The target was a DUF4296 domain-containing protein from Cytophagales.

Target sequence: MRTIKWAVMLIFLSCNENSKPPKDILGREKMAEILADIHMAESRVSKMNLRSMDSSVVVFSKLQQDIWAKYEVDSSLYNKSYSYYASNPEAMNSLYEIVTQKLEKTDTTSVKQ

Starting binder sequence: SRDSRLLGKAFILIAIIEESGKFDEEIYEKIIKLYRRMKNPELKQLIKVKVKFVVFKSDDEELKEGLRDLLEELERIDQ

The predicted pose of the binder on its target:
């Protein structure tokens, strides 16, 4: 869910300090771990050829809850963090360097023999 | 890497679509342009899968149709 109202208010409040993001944003490494798991879950669901698109959303939603439990985060913290990275192109680029490294390593170890 | 930066840019554009509900010719062309420059098929697939999920979650039929058109073009580029 979007938090445009929150993002706008945070931007205004932050301008007067040092242009740094809120300190309660997930760090780049942990965010990249979460995103890699999310991308893998989305890919797995996409490959299942489930009977309907609604079934795919339900299955993905359950996988996402497992990811939240694994990293001890909730959707609010994740969404706030994602909005920060998506609003900062250099931070987003750096984040996705780490995400793609994690996905490449997982792909190598997941090769089905 | 170059493809990782292109992927990050693509996900920024997709985030704009998700927050605004707007999907116009400018965004369409930018995503297509980024996608054509990418070489890594695994990373290209992440974009297609994300677009599919935005379609799945959306209640806006006009937006869904635009995103389906995007997905078709991305599939054509991969052929």
């Amino acid at each position: 869910m979007r938090t445009i109202k929150w993002a706008v208010m945070l931007i205004f409040l932050s301008c007067n300090e040092n242009s740094k993001p809120p300190k309660d944003i997930l760090g780049r490494e942990k965010m990249a771990e979460i995103l890699a798991d999310i991308h893998m879950a989305e890919s797995r669901v996409s490959k299942m050829n489930l009977r309907s698109m609604d079934s795919s959303v339900v299955v993905f939603s359950k996988l996402q809850q497992d990811i939240w439990a694994k990293y001890e985060v909730d959707s609010s913290l994740y969404n706030k963090s994602y909005s920060y990275y998506a609003s900062n192109p250099e931070a987003m680029n750096s984040l996705y360097e780490i995400v793609t490294q994690k996905l490449e390593k997982t792909d190598t170890t997941s090769v089905k023999q | 890497s170059r493809d990782s930066r292109l992927l990050g840019k693509a996900f920024i554009l997709i985030a704009i679509i998700e927050e605004s509900g707007k999907f116009d010719e400018e965004i369409y062309e930018k995503i297509i342009k980024l996608y054509r420059r990418m070489k890594n098929p695994e990373l290209k697939q992440l974009i297609k899968v994300k677009v599919k999920f935005v379609v799945f979650k959306s209640d806006d039929e006009e937006l869904k149709e635009g995103l389906r058109d995007l997905l078709e073009e991305l599939e054509r580029i991969d052929q």

All structures and effects reported here were computed, not measured, and reflect a model's assessment of each predicted interface.

## Mutant 1: Ile12Val

Predicted affinity rose with Ile12Val, in the binder's first helix. Isoleucine had rested against target Ala86, Pro89 and Met92, whereas the shorter valine met Met92 and Tyr96. The binder shifted, its Ser1 and Ser4 reaching target Glu104 while its Arg5 lost a salt bridge to target Glu97. The smaller side chain may have let the helix settle more favorably. This mutant became the parent sequence.

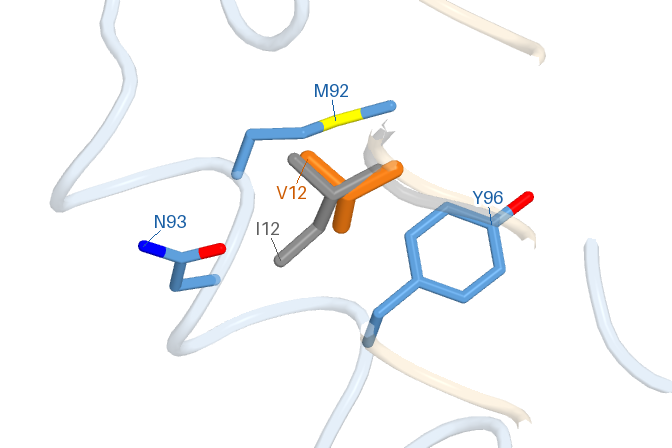
Ile12Val beside target Met92, Asn93 and Tyr96, with the old binder laid onto the new pose (old side chain gray, new one orange, target residues blue). In every panel, a dashed line is a polar contact in that particular model; only those that persist from model to model count as bonds in the text.

## Mutant 2: Gly8Asn

Gly8Asn was predicted to weaken binding greatly. Glycine, in the first helix, had only grazed target Tyr96 and Thr100. Asparagine lay against Tyr96 and hydrogen-bonded to target Asn93, but binder Ser4 lost its packing against target Glu104. Glycine's lack of a side chain probably allowed a close approach between the helices.

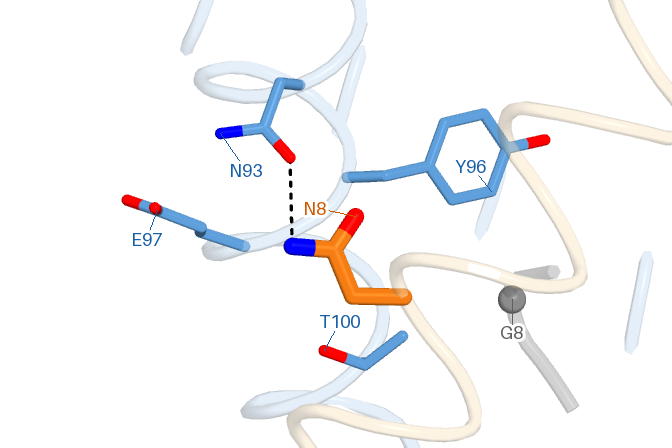
Gly8Asn with target Asn93, Tyr96, Glu97 and Thr100.

## Mutant 3: Phe53Ser

Predicted affinity fell steeply with Phe53Ser, in the binder's third helix. The aromatic ring had nestled among target Glu42, Val45, Met53 and Phe60, while serine offered only a hydrogen bond to Glu42. One polar contact was apparently a poor exchange for filling this largely hydrophobic patch.

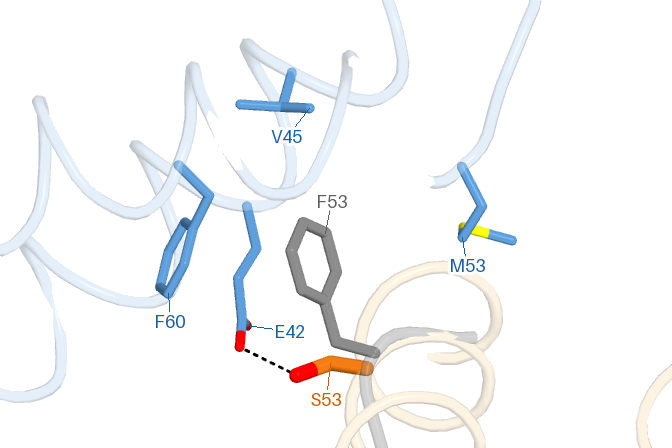
Phe53Ser with target Glu42, Val45, Met53 and Phe60.

## Mutant 4: Leu46Glu

Leu46Glu, also in the third helix, lowered predicted affinity. A nonpolar contact with target Leu103 gave way to a hydrogen bond with target Ser43, and binder Ser4 and Leu7 lost their hold on target Thr100. A carboxylate is costly to remove from water and probably suited this site less well than leucine.

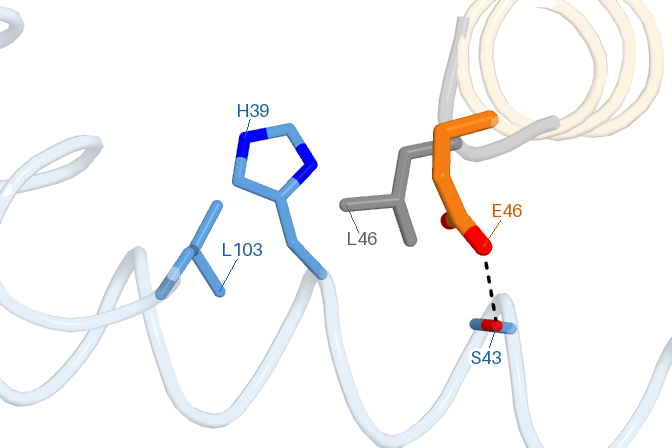
Leu46Glu with target His39, Ser43 and Leu103.

## Mutant 5: Gly8Val/Glu18Ser/Asn40Arg

Gly8Val/Glu18Ser/Asn40Arg was predicted to weaken binding severely. Valine pressed against target Met92 and Tyr96, serine lost the hydrogen bond from binder Glu18 to target Tyr82, and arginine traded a hydrogen bond with target Asp107 for a salt bridge with Glu104. The binder also moved. Crowding at position 8 would agree with Gly8Asn, but the three effects could not be separated.

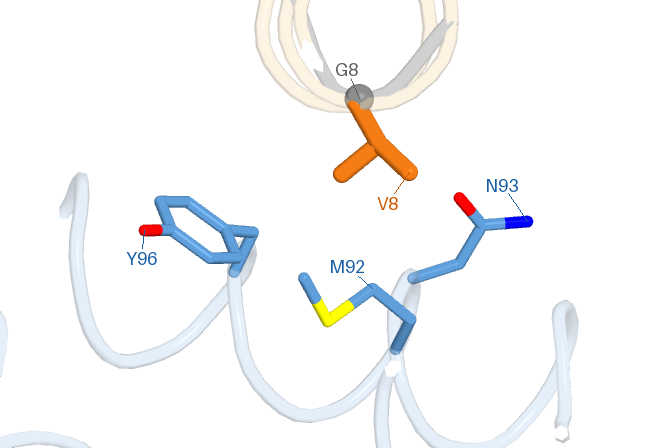
Gly8Val near target Met92, Asn93 and Tyr96, with the old binder laid onto the new pose.

## Mutant 6: Phe11Thr

A large fall in predicted affinity followed Phe11Thr. Phenylalanine had extended from the first helix to the rings of target His39 and Tyr96, but threonine only brushed Tyr82 and Tyr96. The pose changed, and binder Ser1 and Ser4 lost contact with target Glu104. Threonine was probably too short and polar to span this space.

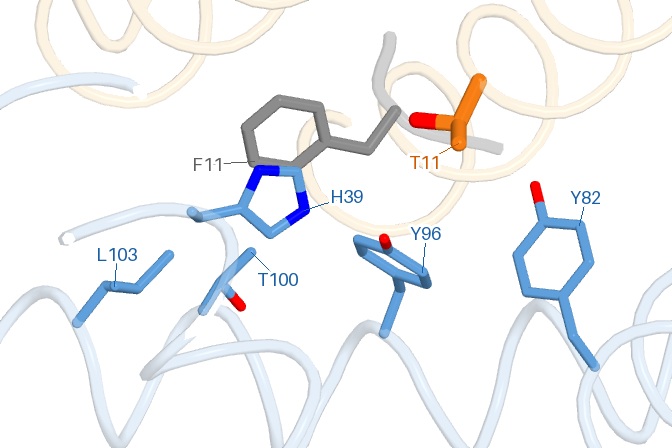
Phe11Thr with target His39, Tyr82, Tyr96, Thr100 and Leu103.

## Mutant 7: Ser4Asp/Glu19Lys/Lys50Tyr

Predicted affinity dropped sharply for Ser4Asp/Glu19Lys/Lys50Tyr, and the binder could not be placed reliably. In the parent sequence, Ser4 had hydrogen-bonded to target Thr100, Glu19 to target Ser83, and Lys50 had formed a salt bridge with target Glu42. Aspartate near target Glu104 might have been repelled, and tyrosine could not supply lysine's charge, but no single cause was established.

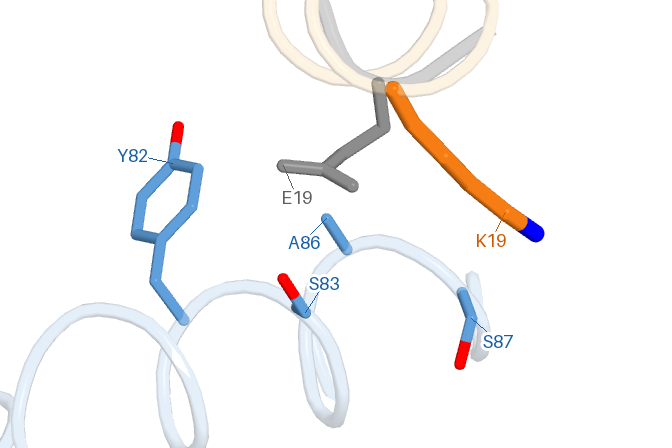
Glu19Lys with target Tyr82, Ser83, Ala86 and Ser87.

## Mutant 8: Asn40Arg

Asn40Arg alone left predicted affinity essentially unchanged, and the parent sequence was retained. This binder loop residue exchanged its hydrogen bond to target Asp107 for a salt bridge to Glu104, seemingly an even trade. The loss in mutant 5 therefore more likely arose from Gly8Val, Glu18Ser or both.

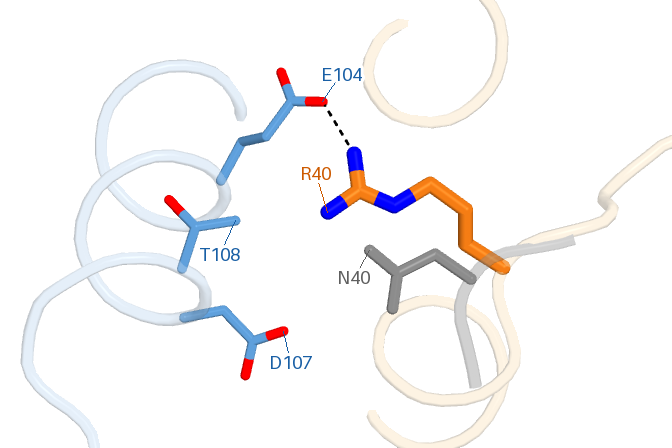
Asn40Arg with target Glu104, Asp107 and Thr108.

## Mutant 9: Leu7Gln/Val12Met/Phe53Lys

Leu7Gln/Val12Met/Phe53Lys was predicted to weaken binding drastically, leaving no dependable model of the complex. Binder Leu7 had lain against target Thr100, Val12 against Met92 and Tyr96, and Phe53 against the patch around Val45 and Phe60. Losing the ring was a plausible cause, given Phe53Ser, although added polarity at position 7 or length at position 12 may have contributed.

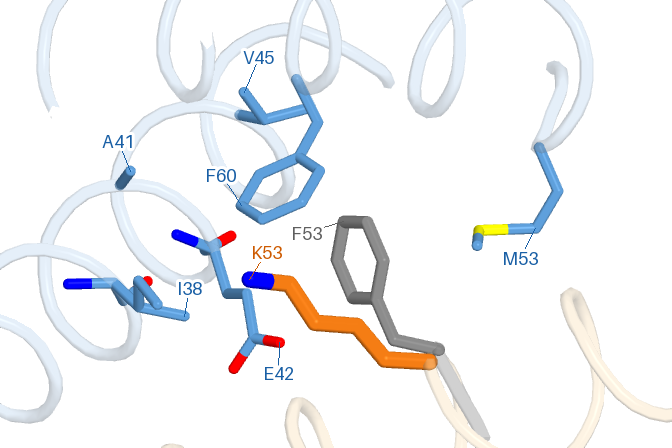
Phe53Lys near target Glu42, Val45, Met53 and Phe60, with the mutant laid onto the earlier design's pose.

## Mutant 10: Ala15Leu

Predicted affinity declined with Ala15Leu, in the first helix. Alanine had touched target Tyr82, and leucine additionally reached Met92 and Tyr96. However, binder Glu18 lost its hydrogen bond to Tyr82, and binder Glu19 its contact with target Ala86. The extra bulk appeared to disturb neighboring interactions more than it helped.

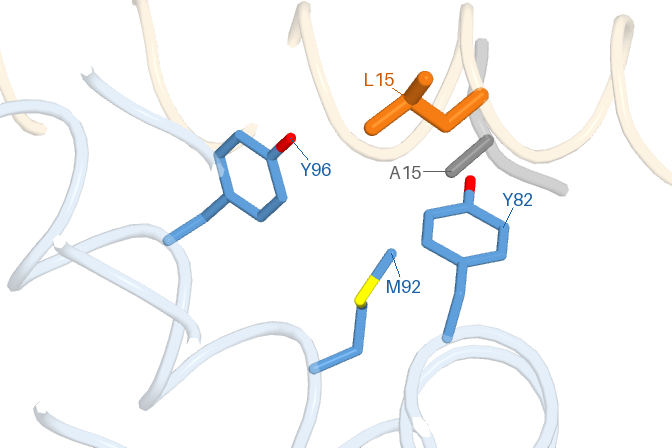
Ala15Leu with target Tyr82, Met92 and Tyr96.

## Mutant 11: Phe56Leu

Phe56Leu made little difference to predicted affinity and was not carried forward. From the third helix, leucine preserved the contacts with target Met53 and Val57 while giving up Asp54. A sizable nonpolar side chain seemed sufficient here, even without a ring.

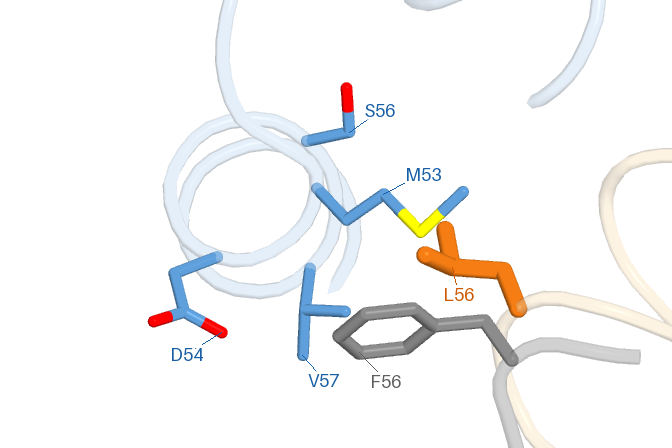
Phe56Leu with target Met53, Asp54, Ser56 and Val57.

## Mutant 12: Phe11Leu/Glu42Thr/Phe56Ile

Together, Phe11Leu/Glu42Thr/Phe56Ile reduced predicted affinity. Leucine still reached target His39 and Tyr96, and threonine hydrogen-bonded to target Asp107, where the binder's glutamate had hardly engaged the target. Isoleucine kept target Met53 but, unlike leucine at position 56, lost Val57. Its branching near the backbone may have limited its reach, though this substitution was not tested alone.

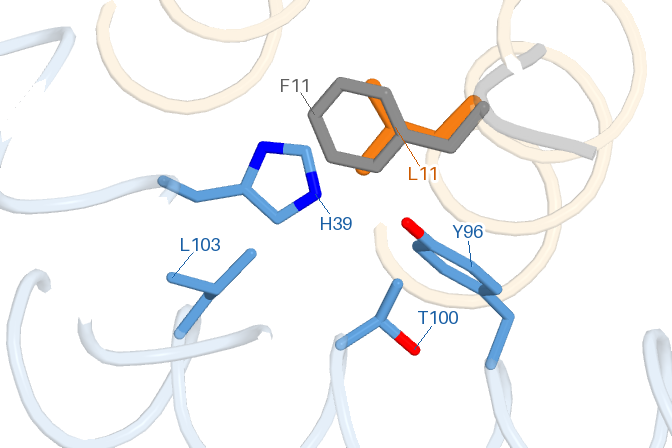
Phe11Leu with target His39, Tyr96, Thr100 and Leu103.

## Mutant 13: Ser1Tyr

Ser1Tyr, at the binder's amino terminus, was predicted to weaken binding markedly. Serine had hydrogen-bonded to target Glu104, whereas tyrosine found no stable partner. The loss of one terminal hydrogen bond did not readily explain so large an effect.

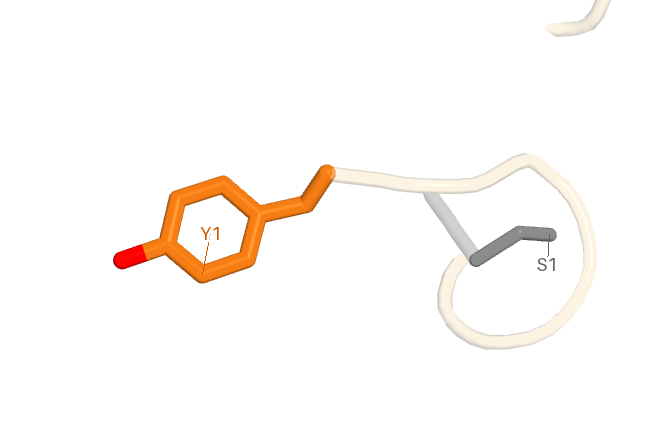
Ser1Tyr, with the old binder laid onto the new pose and no target residue near enough to be drawn.

## Mutant 14: Ser4Arg/Leu43Met/Asp69Asn

Ser4Arg/Leu43Met/Asp69Asn was predicted to strengthen binding. Like serine, arginine hydrogen-bonded to target Thr100, but it also formed salt bridges with target Glu97 and Glu104 and lay along Gln101. Methionine, in the third helix, rested on Glu104, whereas leucine had only skimmed target Asp107. Position 69, in the fourth helix, made no lasting contact in either form. A long cation between two glutamates offered an attractive explanation, although its contribution was not isolated. All three substitutions entered the parent sequence.

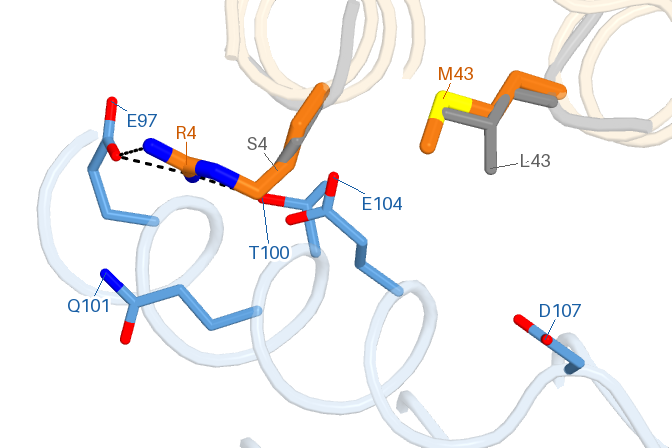
Ser4Arg and Leu43Met with target Glu97, Thr100, Gln101, Glu104 and Asp107.

## Mutant 15: Phe11Leu/Glu19Tyr/Glu42Thr

Predicted affinity held roughly steady with Phe11Leu/Glu19Tyr/Glu42Thr, which was not adopted. Leucine again met target His39 and Tyr96, and threonine leaned on target Asp107. Tyrosine lost glutamate's hydrogen bond to target Ser83 but covered Ser83, Ala86 and Ser87. The result cast further suspicion on Phe56Ile in mutant 12, although the different parent sequence and Glu19Tyr made the comparison inexact.

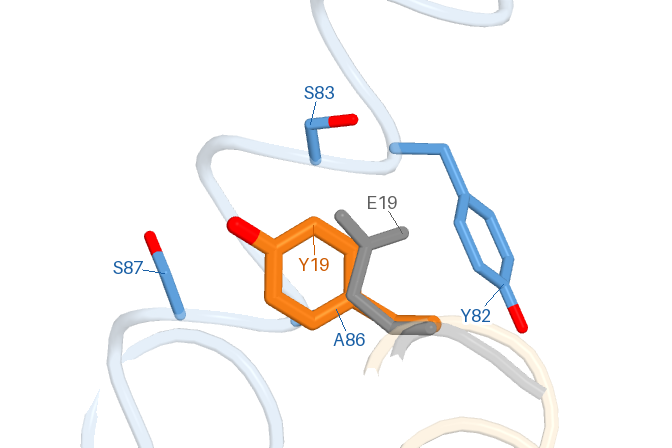
Glu19Tyr with target Tyr82, Ser83, Ala86 and Ser87.

## Mutant 16: Leu7Ile

With Leu7Ile, predicted affinity fell. Both isomers contacted target Thr100 from the first helix. Elsewhere, binder Met43 and Leu46 gained target Leu103, while binder Phe53 lost target Met53 and binder Phe56 lost target Asp54. Altered branching may have subtly changed how the helices sat, but the contacts gave no clear explanation.

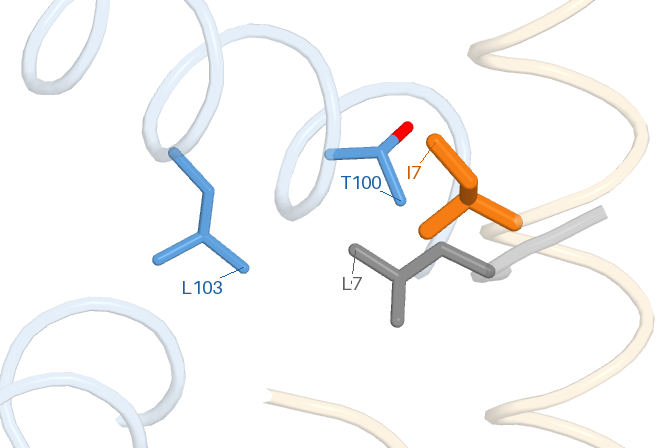
Leu7Ile with target Thr100 and Leu103.

## Final design and target preferences

The best design was mutant 14, carrying Ser4Arg/Ile12Val/Leu43Met/Asp69Asn relative to the start. Its interface was modelled with confidence, and its predicted affinity was far above that of the starting binder.

Final binder sequence: SRDRRLLGKAFVLIAIIEESGKFDEEIYEKIIKLYRRMKNPEMKQLIKVKVKFVVFKSDDEELKEGLRNLLEELERIDQ

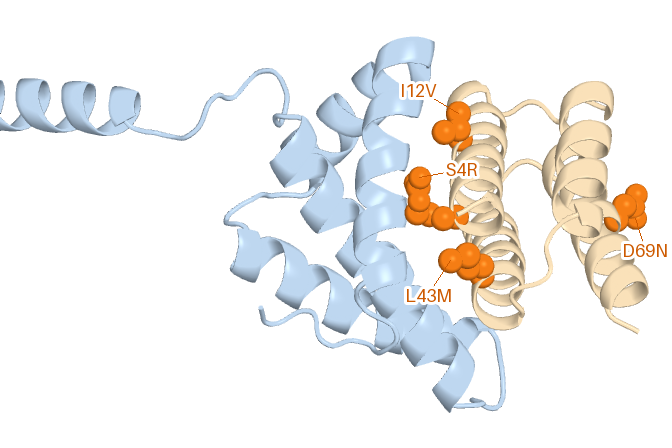
The whole final complex, with the target pale blue, the binder pale orange and the side chains that differ from the start as orange spheres.

The predictions favored two hydrophobic anchors on the binder: phenylalanine at position 53, against target Val45, Met53 and Phe60, and a large nonpolar residue at position 11, against target His39 and Tyr96. Leucine was tolerated at position 11 in one combination, and phenylalanine or leucine served at position 56. Leucine was preferred at positions 7 and 46. Along the target face bearing Tyr82, Met92 and Tyr96, smaller residues did better, namely binder Gly8, Val12 and Ala15.

Around this core, the best design placed Arg4 between target Glu97 and Glu104, Met43 against Glu104 and Lys50 opposite target Glu42, with Glu18 and Glu19 hydrogen-bonded to target Tyr82 and Ser83. These positions were varied only in combination, so their individual worth remained uncertain. The predictions argued against small polar residues at the anchors, added bulk at positions 1, 8 and 15, glutamate at position 46 and isoleucine at position 7. A new hydrogen bond did not compensate for lost hydrophobic packing.